# Nanobody design against a putative bacterial pterin-4-alpha-carbinolamine dehydratase

Target sequence: MPETLNPQQFNDLDNWDVDEKGQKISRSFKFKDFKEAWAFMSKCADYAEKMDHHPEWSNVYNKVEVTLTTHDAGGLTQKDLHLAQAMNSFSG

Starting nanobody, numbered sequentially along the chain: QVQLVESGGGLVQPGGRLRLSCAASGFTLSKYLVQWYRQSPGTERELVAAIFPDNDDTDYGDSVKGRFTISRDNAKTTVYLEMNSLKPEDTATYYCSAIYGFSQYWGRGTQVTVSS

The predicted pose of the binder on its target:
Amino acid sequence: MPETLNPQQFNDLDNWDVDEKGQKISRSFKFKDFKEAWAFMSKCADYAEKMDHHPEWSNVYNKVEVTLTTHDAGGLTQKDLHLAQAMNSFSG
Amino acid sequence: QVQLVESGGGLVQPGGRLRLSCAASGFTLSKYLVQWYRQSPGTERELVAAIFPDNDDTDYGDSVKGRFTISRDNAKTTVYLEMNSLKPEDTATYYCSAIYGFSQYWGRGTQVTVSS
């Protein structure tokens, strides 16, 4: 079973918010336009599929709202951390 | 501009080892997510390993977890892939990629062949 991580392990993760219970992280991304938002989401989707960990997210025009958690573990795992780090790299 | 060049591929027996290098010129790798991919003819490209710019944390595909290690030497602008316990299934062209925002660069690939 994947081990949950302490919320403090996410404190140095740029621009992500940890929820009060330490079970989810979230970030809003804003881009120049829809084409950039979609390109960002496409890179994220490719990583998510290849590493078998997928986000809860939505998109309105140039904004992408993301929430990460590991449902099977009931909290945050290293998969959430890695996907968040990848999303940071894809956003610049 | 940015160039990535892979090296270190070759022919190796099952159970053997290889170390691949991905050398960058024209930029530093410190802010880039660097990934190794592999592809055999007729198959989809597989993500093998990633090293993140934040604290050099790493992630691996399930098929190589425990056998491969990715690392970064920013002083030399190089990322390595240490491949141990190689299997015939690891035979592929290996590519490195560096990405930061909308800038993405690929190397030309290096061949790894695992065969008796």
């Amino acid at each position: 079973m994947p081990e949950t991580l302490n919320p403090q392990q996410f404190n140095d993760l740029d621009n992500w918010d940890v929820d009060e219970k330490g079970q989810k992280i979230s970030r809003s991304f804003k881009f120049k336009d829809f084409k950039e938002a979609w390109a960002f989401m496409s890179k994220c989707a490719d990583y998510a599929e290849k590493m078998d960990h997928h986000p809860e997210w939505s998109n309105v025009y140039n904004k992408v709202e993301v929430t990460l958690t590991t449902h099977d573990a009931g909290g945050l795992t290293q998969k959430d951390l890695h996907l968040a780090q990848a999303m940071n790299s894809f956003s610049g | 501009q940015v160039q990535l060049v892979e090296s270190g591929g070759g022919l190796v027996q099952p159970g053997g080892r290889l170390r691949l290098s991905c050398a960058a010129s024209g930029f530093t790798l410190s802010k880039y997510l660097v990934q190794w991919y592999r592809q055999s003819p007729g198959t989809e490209r597989e993500l093998v390993a990633a090293i993140f710019p934040d604290n050099d944390d790493t992630d691996y595909g399930d098929s190589v977890k425990g056998r491969f290690t990715i690392s970064r030497d920013n002083a030399k602008t190089t990322v390595y892939l240490e491949m141990n316990s190689l299997k015939p299934e690891d035979t592929a062209t290996y590519y490195c990629s560096a990405i930061y925002g909308f800038s993405q660069y690929w190397g030309r690939g290096t061949q790894v062949t695992v065969s008796s």

All structures and binding effects described here came from computational prediction, with no laboratory measurement.

## Step 1: L33E and Y100W

Replacing binder residues L33 in CDR1 and Y100 in CDR3 gave a large predicted loss. L33 had rested against target A86, S89 and F90, and Y100 against target G92, but the variant could not be placed reliably. A charged glutamate may have suited that largely nonpolar patch poorly, although the tryptophan could also have contributed.

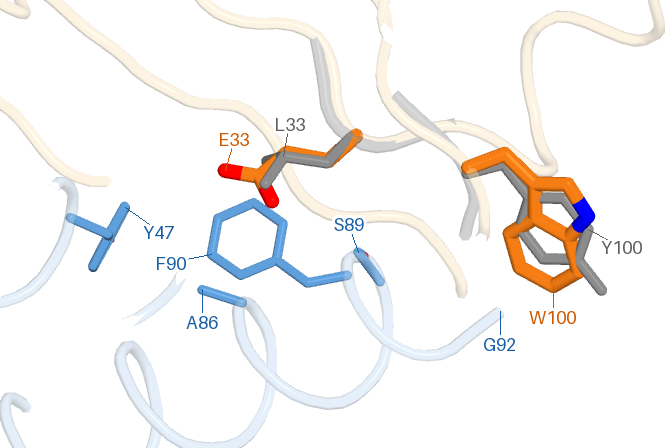
L33E and Y100W, overlaid on the earlier pose near target A86, S89, F90 and G92, with old side chains gray, new ones orange and target residues blue. Here and below, any dashes link polar atoms that lie close in one sampled model; the discussion ignores those that don't recur across predictions.

## Step 2: D54L and Y100K

This pair ranked far worse than the parent sequence, still the starting design. Binder D54 in CDR2 had made no consistent target contact, while Y100 had touched target G92. The variant had no dependable binding geometry, and the old contacts did not reveal which replacement was responsible.

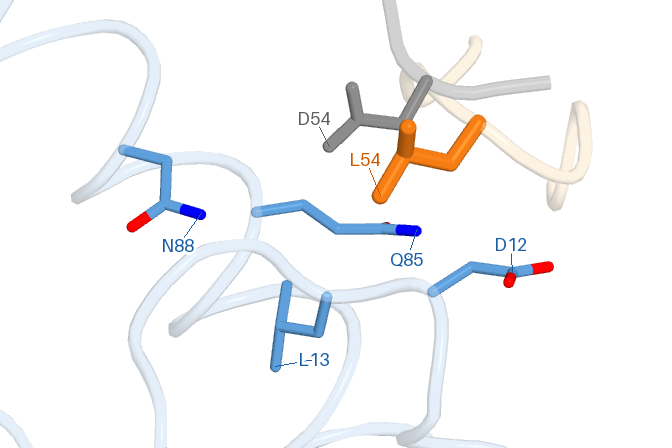
D54L beside target D12, L13, Q85 and N88.

## Step 3: T58P and F102N

With T58P in CDR2 and F102N in CDR3, the binder was predicted to bind better. P58 kept the backbone hydrogen bond that T58 had made to target H82, and its ring may have steadied the backbone. F102 had lain against target F31, E36 and A39, whereas N102 hydrogen-bonded to E36, a natural partner for an amide donor. Their separate contributions were unknown, and both entered the parent sequence.

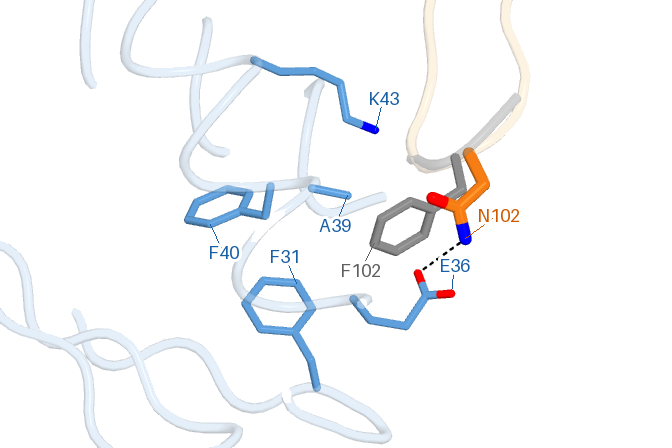
F102N with target F31, E36, A39, F40 and K43.

## Step 4: D59N and N102D

These two swaps between acid and amide were computed to be strongly unfavorable. Binder D59 in CDR2 had hydrogen-bonded to target Y47 and H82 and lain against M51 and H82, while N102 had bonded to target E36. No trustworthy pose emerged. Removing the carboxylate at 59 or placing one near the acidic E36 could each have caused the loss.

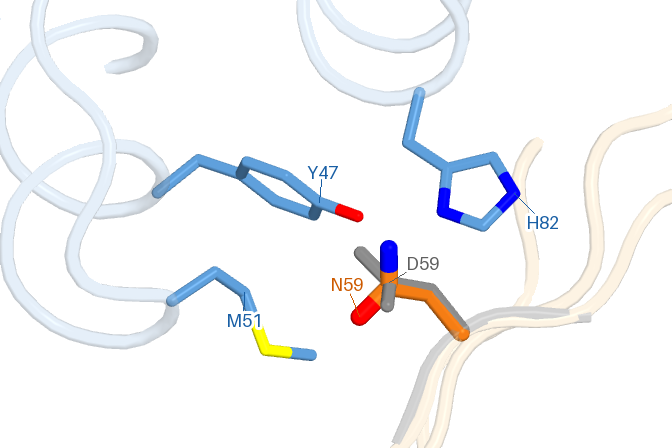
D59N, superimposed on the earlier pose, with target Y47, M51 and H82.

## Step 5: L33S and G101D

The predicted effect of L33S with G101D was sharply negative. Binder G101 in CDR3 had used its backbone to hydrogen-bond to target K43 and to the backbone of S89. The variant's placement was uncertain. Serine offered less nonpolar surface than leucine to target A86 and F90, and aspartate may have crowded the close backbone approach, but these effects were not separated.

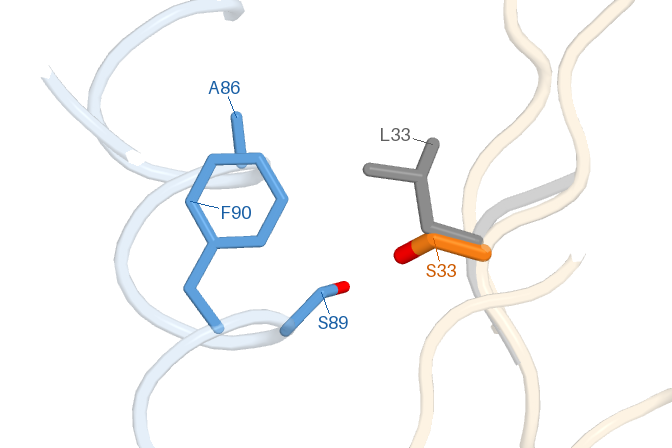
L33S, superimposed on the earlier pose, with target A86, S89 and F90.

## Step 6: D54G

D54G alone produced a predicted gain. Neither residue at binder position 54 held a lasting target contact, but neighboring N55 acquired a hydrogen bond to target Q85. The benefit was therefore probably indirect, with glycine perhaps letting the CDR2 turn settle differently. G54 joined P58 and N102 in the parent sequence.

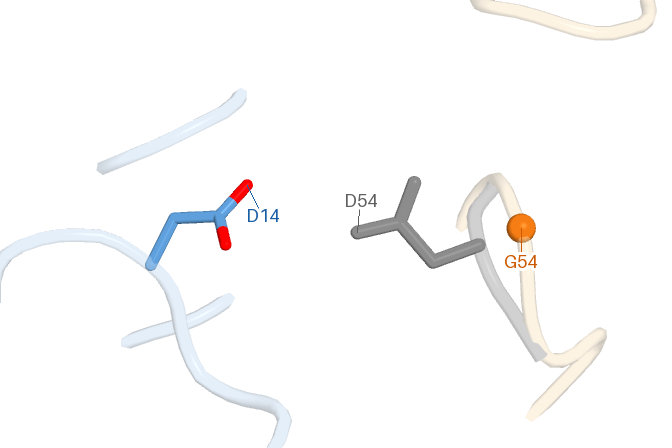
D54G near target D14.

## Step 7: L33Y and N102W

The binder carrying L33Y and N102W was predicted to bind much worse. Its position on the target was unresolved. Tyrosine may have been too large for the space L33 occupied against target A86, S89 and F90, while tryptophan removed the amide that had bonded to target E36. Either could have mattered.

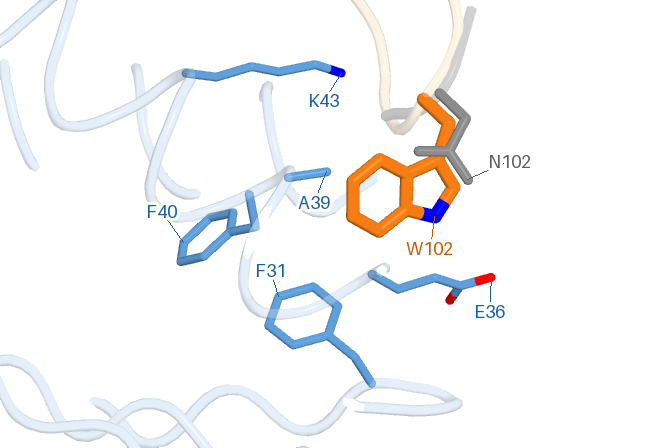
N102W with target F31, E36, A39, F40 and K43.

## Step 8: G101Q

G101Q ranked far below the parent sequence. The glycine backbone had bonded to target K43 and S89, and with glutamine no reliable complex was predicted. This single replacement suggested that the site needed either the absence of a side chain or a backbone conformation that glycine adopts most easily.

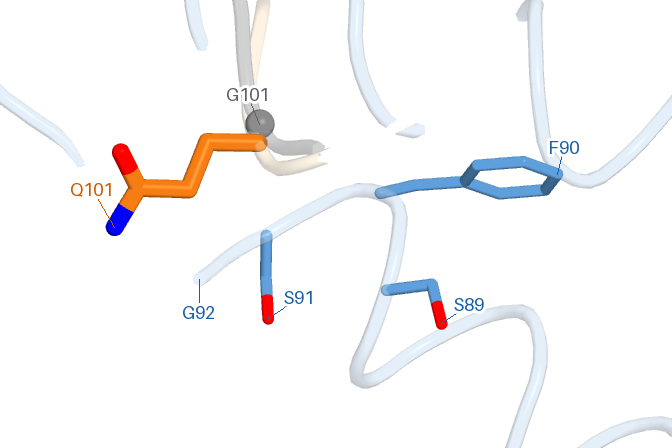
G101Q alongside target S89, F90, S91 and G92.

## Step 9: L33I

L33I caused a large predicted loss. The leucine's fit against target A86, S89 and F90 gave way to an uncertain pose. Isoleucine is equally large and similarly hydrophobic but branches closer to the backbone, so shape probably mattered here. That reading also fitted the losses in variants carrying glutamate, serine or tyrosine at this position.

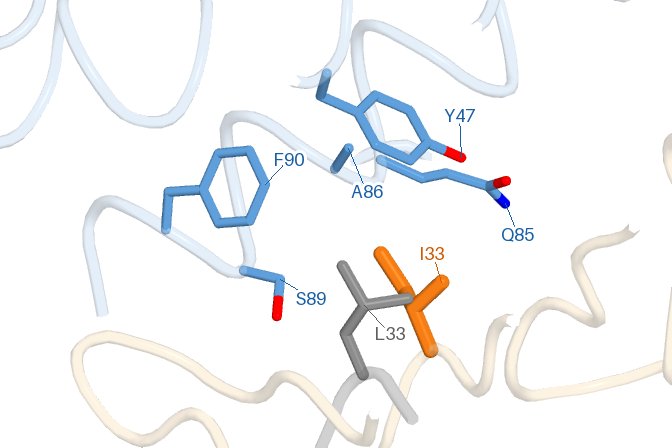
L33I with target Y47, Q85, A86, S89 and F90.

## Step 10: I99V and Y100R

Together, these CDR3 replacements were computed to be favorable. In the parent sequence, I99 had touched target K43 and F90, and the smaller V99 retained only the nonpolar contact with F90. Y100 had rested on target G92, whereas R100 merely grazed S89 and G92. These contacts did not explain the gain or single out either replacement. Both were carried into the parent sequence.

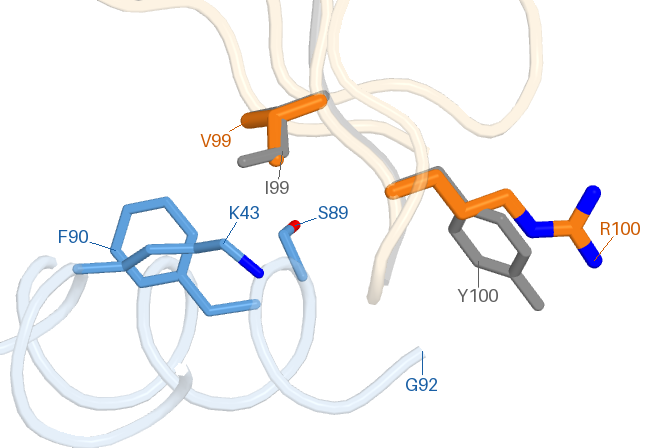
I99V and Y100R with target K43, S89, F90 and G92.

## Step 11: D59E

The predicted effect of D59E was strongly negative. Binder E59 still touched and hydrogen-bonded to target H82, but lost the aspartate's bond to target Y47 and its contact with M51. The hydrogen bonds from binder D57 to target Q85 and from the P58 backbone to H82 also disappeared. With the charge unchanged, the extra methylene appeared to have upset a closely spaced network.

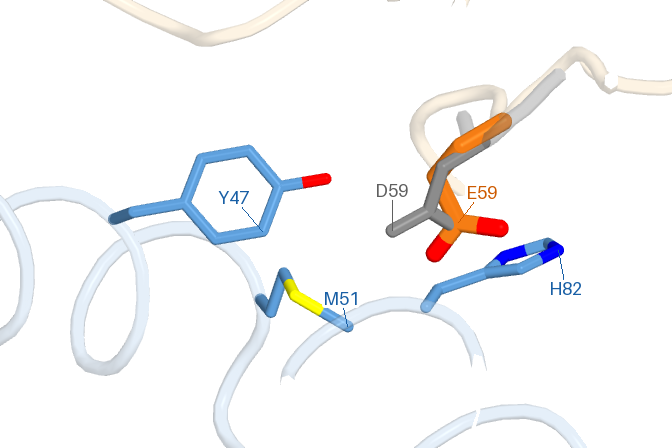
D59E with target Y47, M51 and H82.

## Step 12: Q35L and D59T

Q35L in CDR1, combined with D59T, ranked much worse. Binder L35 packed against target Y47, which Q35 had only brushed. T59 held on to target H82 but lost the Y47 hydrogen bond and the M51 contact, and binder D57 lost its bond to target Q85. The resemblance to D59E pointed toward position 59, although L35 was not assessed alone.

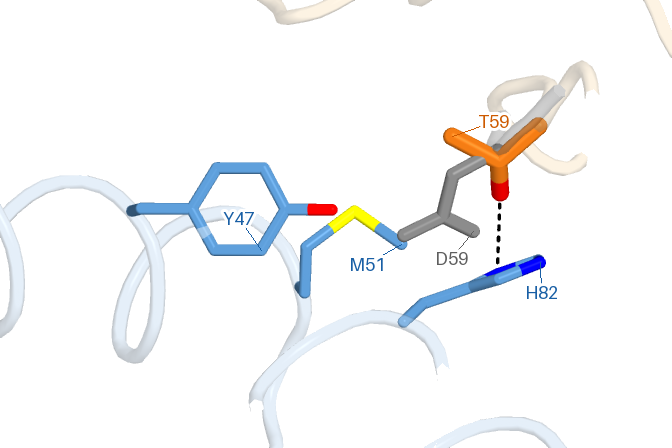
D59T with target Y47, M51 and H82.

## Step 13: D59R and G101A

This combination was predicted to bind far worse than the parent sequence. No convincing pose was obtained. Arginine put a long, positive side chain where binder D59 had bridged target Y47 and H82, and alanine added a methyl group where the G101 backbone had met target K43 and S89. Both were plausible causes.

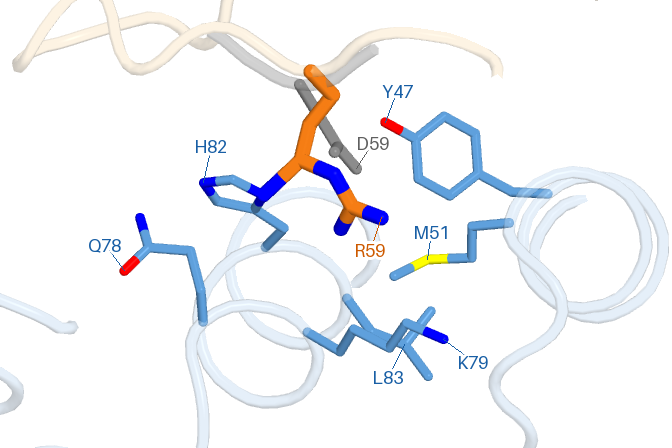
D59R among target Y47, M51, Q78, K79, H82 and L83.

## Step 14: G101N

G101N was computed to be highly unfavorable. Binder N101 kept the backbone bond to target S89 but lost the one to K43. Elsewhere, binder Y37 left target K50, binder D57 lost its bond to target Q85, and binder D62 came close to the like-charged target D52. New packing of binder F52 on target Y47 and binder D57 on target H82 did not compensate. Such scattered changes suggested that a side chain at 101 had shifted the whole binder.

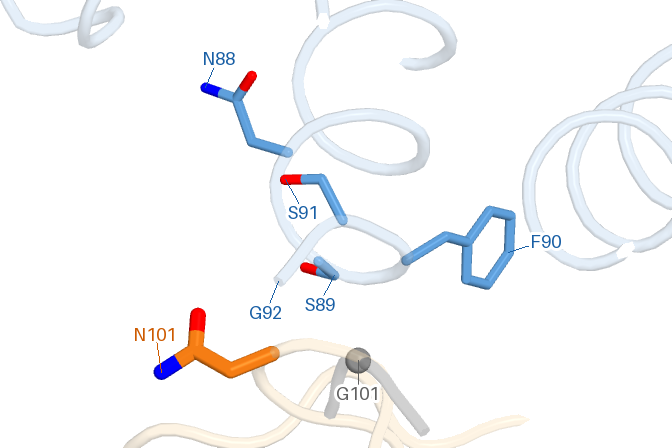
G101N alongside target N88, S89, F90, S91 and G92.

## Step 15: D57T and V99W

D57T with V99W brought a large predicted loss. Binder D57 in CDR2 had hydrogen-bonded to target H82 and Q85, and V99 had sat against target F90. The variant could not be positioned with confidence. Threonine may have been unable to serve both polar partners, or tryptophan may have been too bulky beside F90.

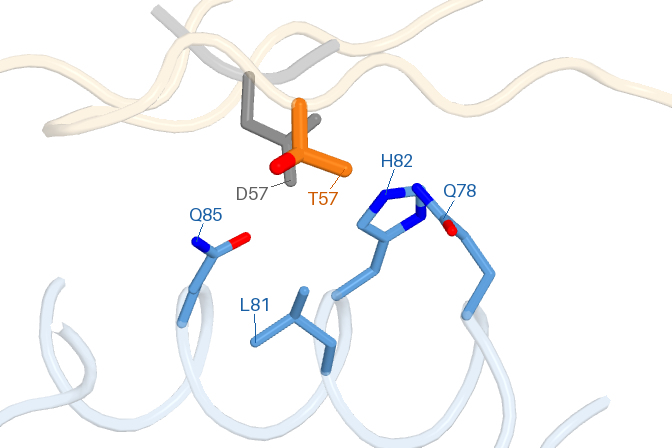
D57T with target Q78, L81, H82 and Q85.

## Step 16: F52Y

F52Y in CDR2 ranked far worse. Binder Y52 preserved the phenylalanine's packing on target H82, Q85 and A86 and added a hydrogen bond to target Y47. However, binder D59 lost its own bond to Y47, binder D57 its bond to target Q85, and binder L47 its contact with target M51. The added hydroxyl seemed to compete with D59 for Y47, disturbing more than it contributed.

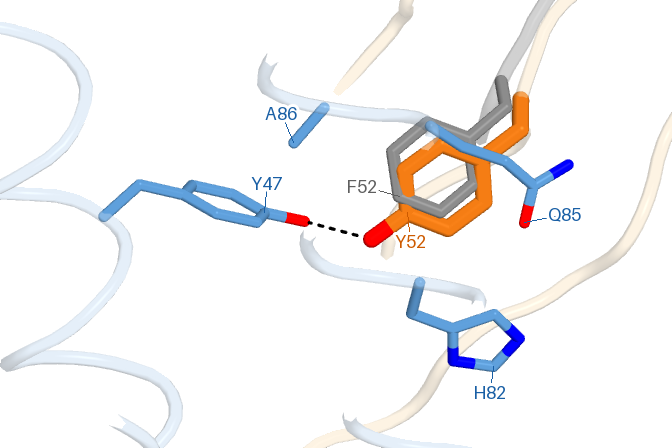
F52Y with target Y47, H82, Q85 and A86.

## The best design

The design from step 10 was the best overall, carrying D54G, T58P, I99V, Y100R and F102N. It ranked far better than the starting nanobody and had a confidently predicted interface.

Final sequence: QVQLVESGGGLVQPGGRLRLSCAASGFTLSKYLVQWYRQSPGTERELVAAIFPGNDDPDYGDSVKGRFTISRDNAKTTVYLEMNSLKPEDTATYYCSAVRGNSQYWGRGTQVTVSS

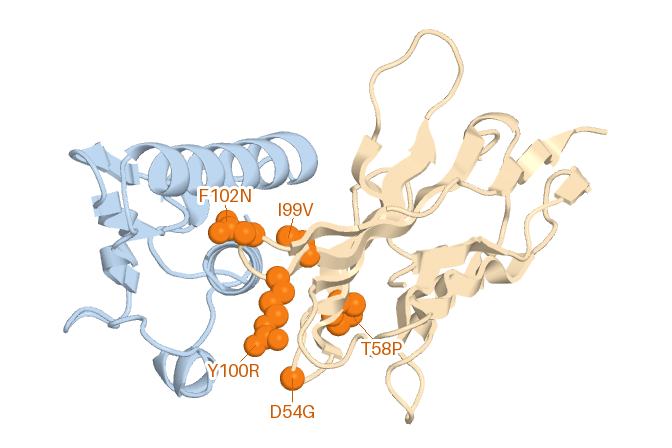
The final complex, with the target pale blue, the binder pale orange and side chains that differ from the start as orange spheres.

## What the predictions favored against this target

The predictions favored a precise polar network around target Y47, H82 and Q85. Binder D59 bridged Y47 and H82, D57 bridged H82 and Q85, and the P58 backbone also bonded to H82. Position 59 was best served by a short carboxylate, and the adjoining position 52 by an aromatic ring without a hydroxyl.

Near the target's C-terminus, the preferred residues were leucine at binder position 33, against target S89 and F90, a compact hydrophobic residue at 99, against F90, and glycine at 101, whose backbone bonded to target K43 and S89. Binder framework residues Y37, on target K50, and L47, on target Y47, K50 and M51, completed the interface but were never varied.

Room for change lay mainly at the margins, with glycine at binder position 54 and, as parts of pairs, arginine at 100 and asparagine at 102. The predictions argued against adding a side chain at 101, lengthening or neutralizing D59, reshaping L33, or gaining a hydrogen bond at the expense of the existing network.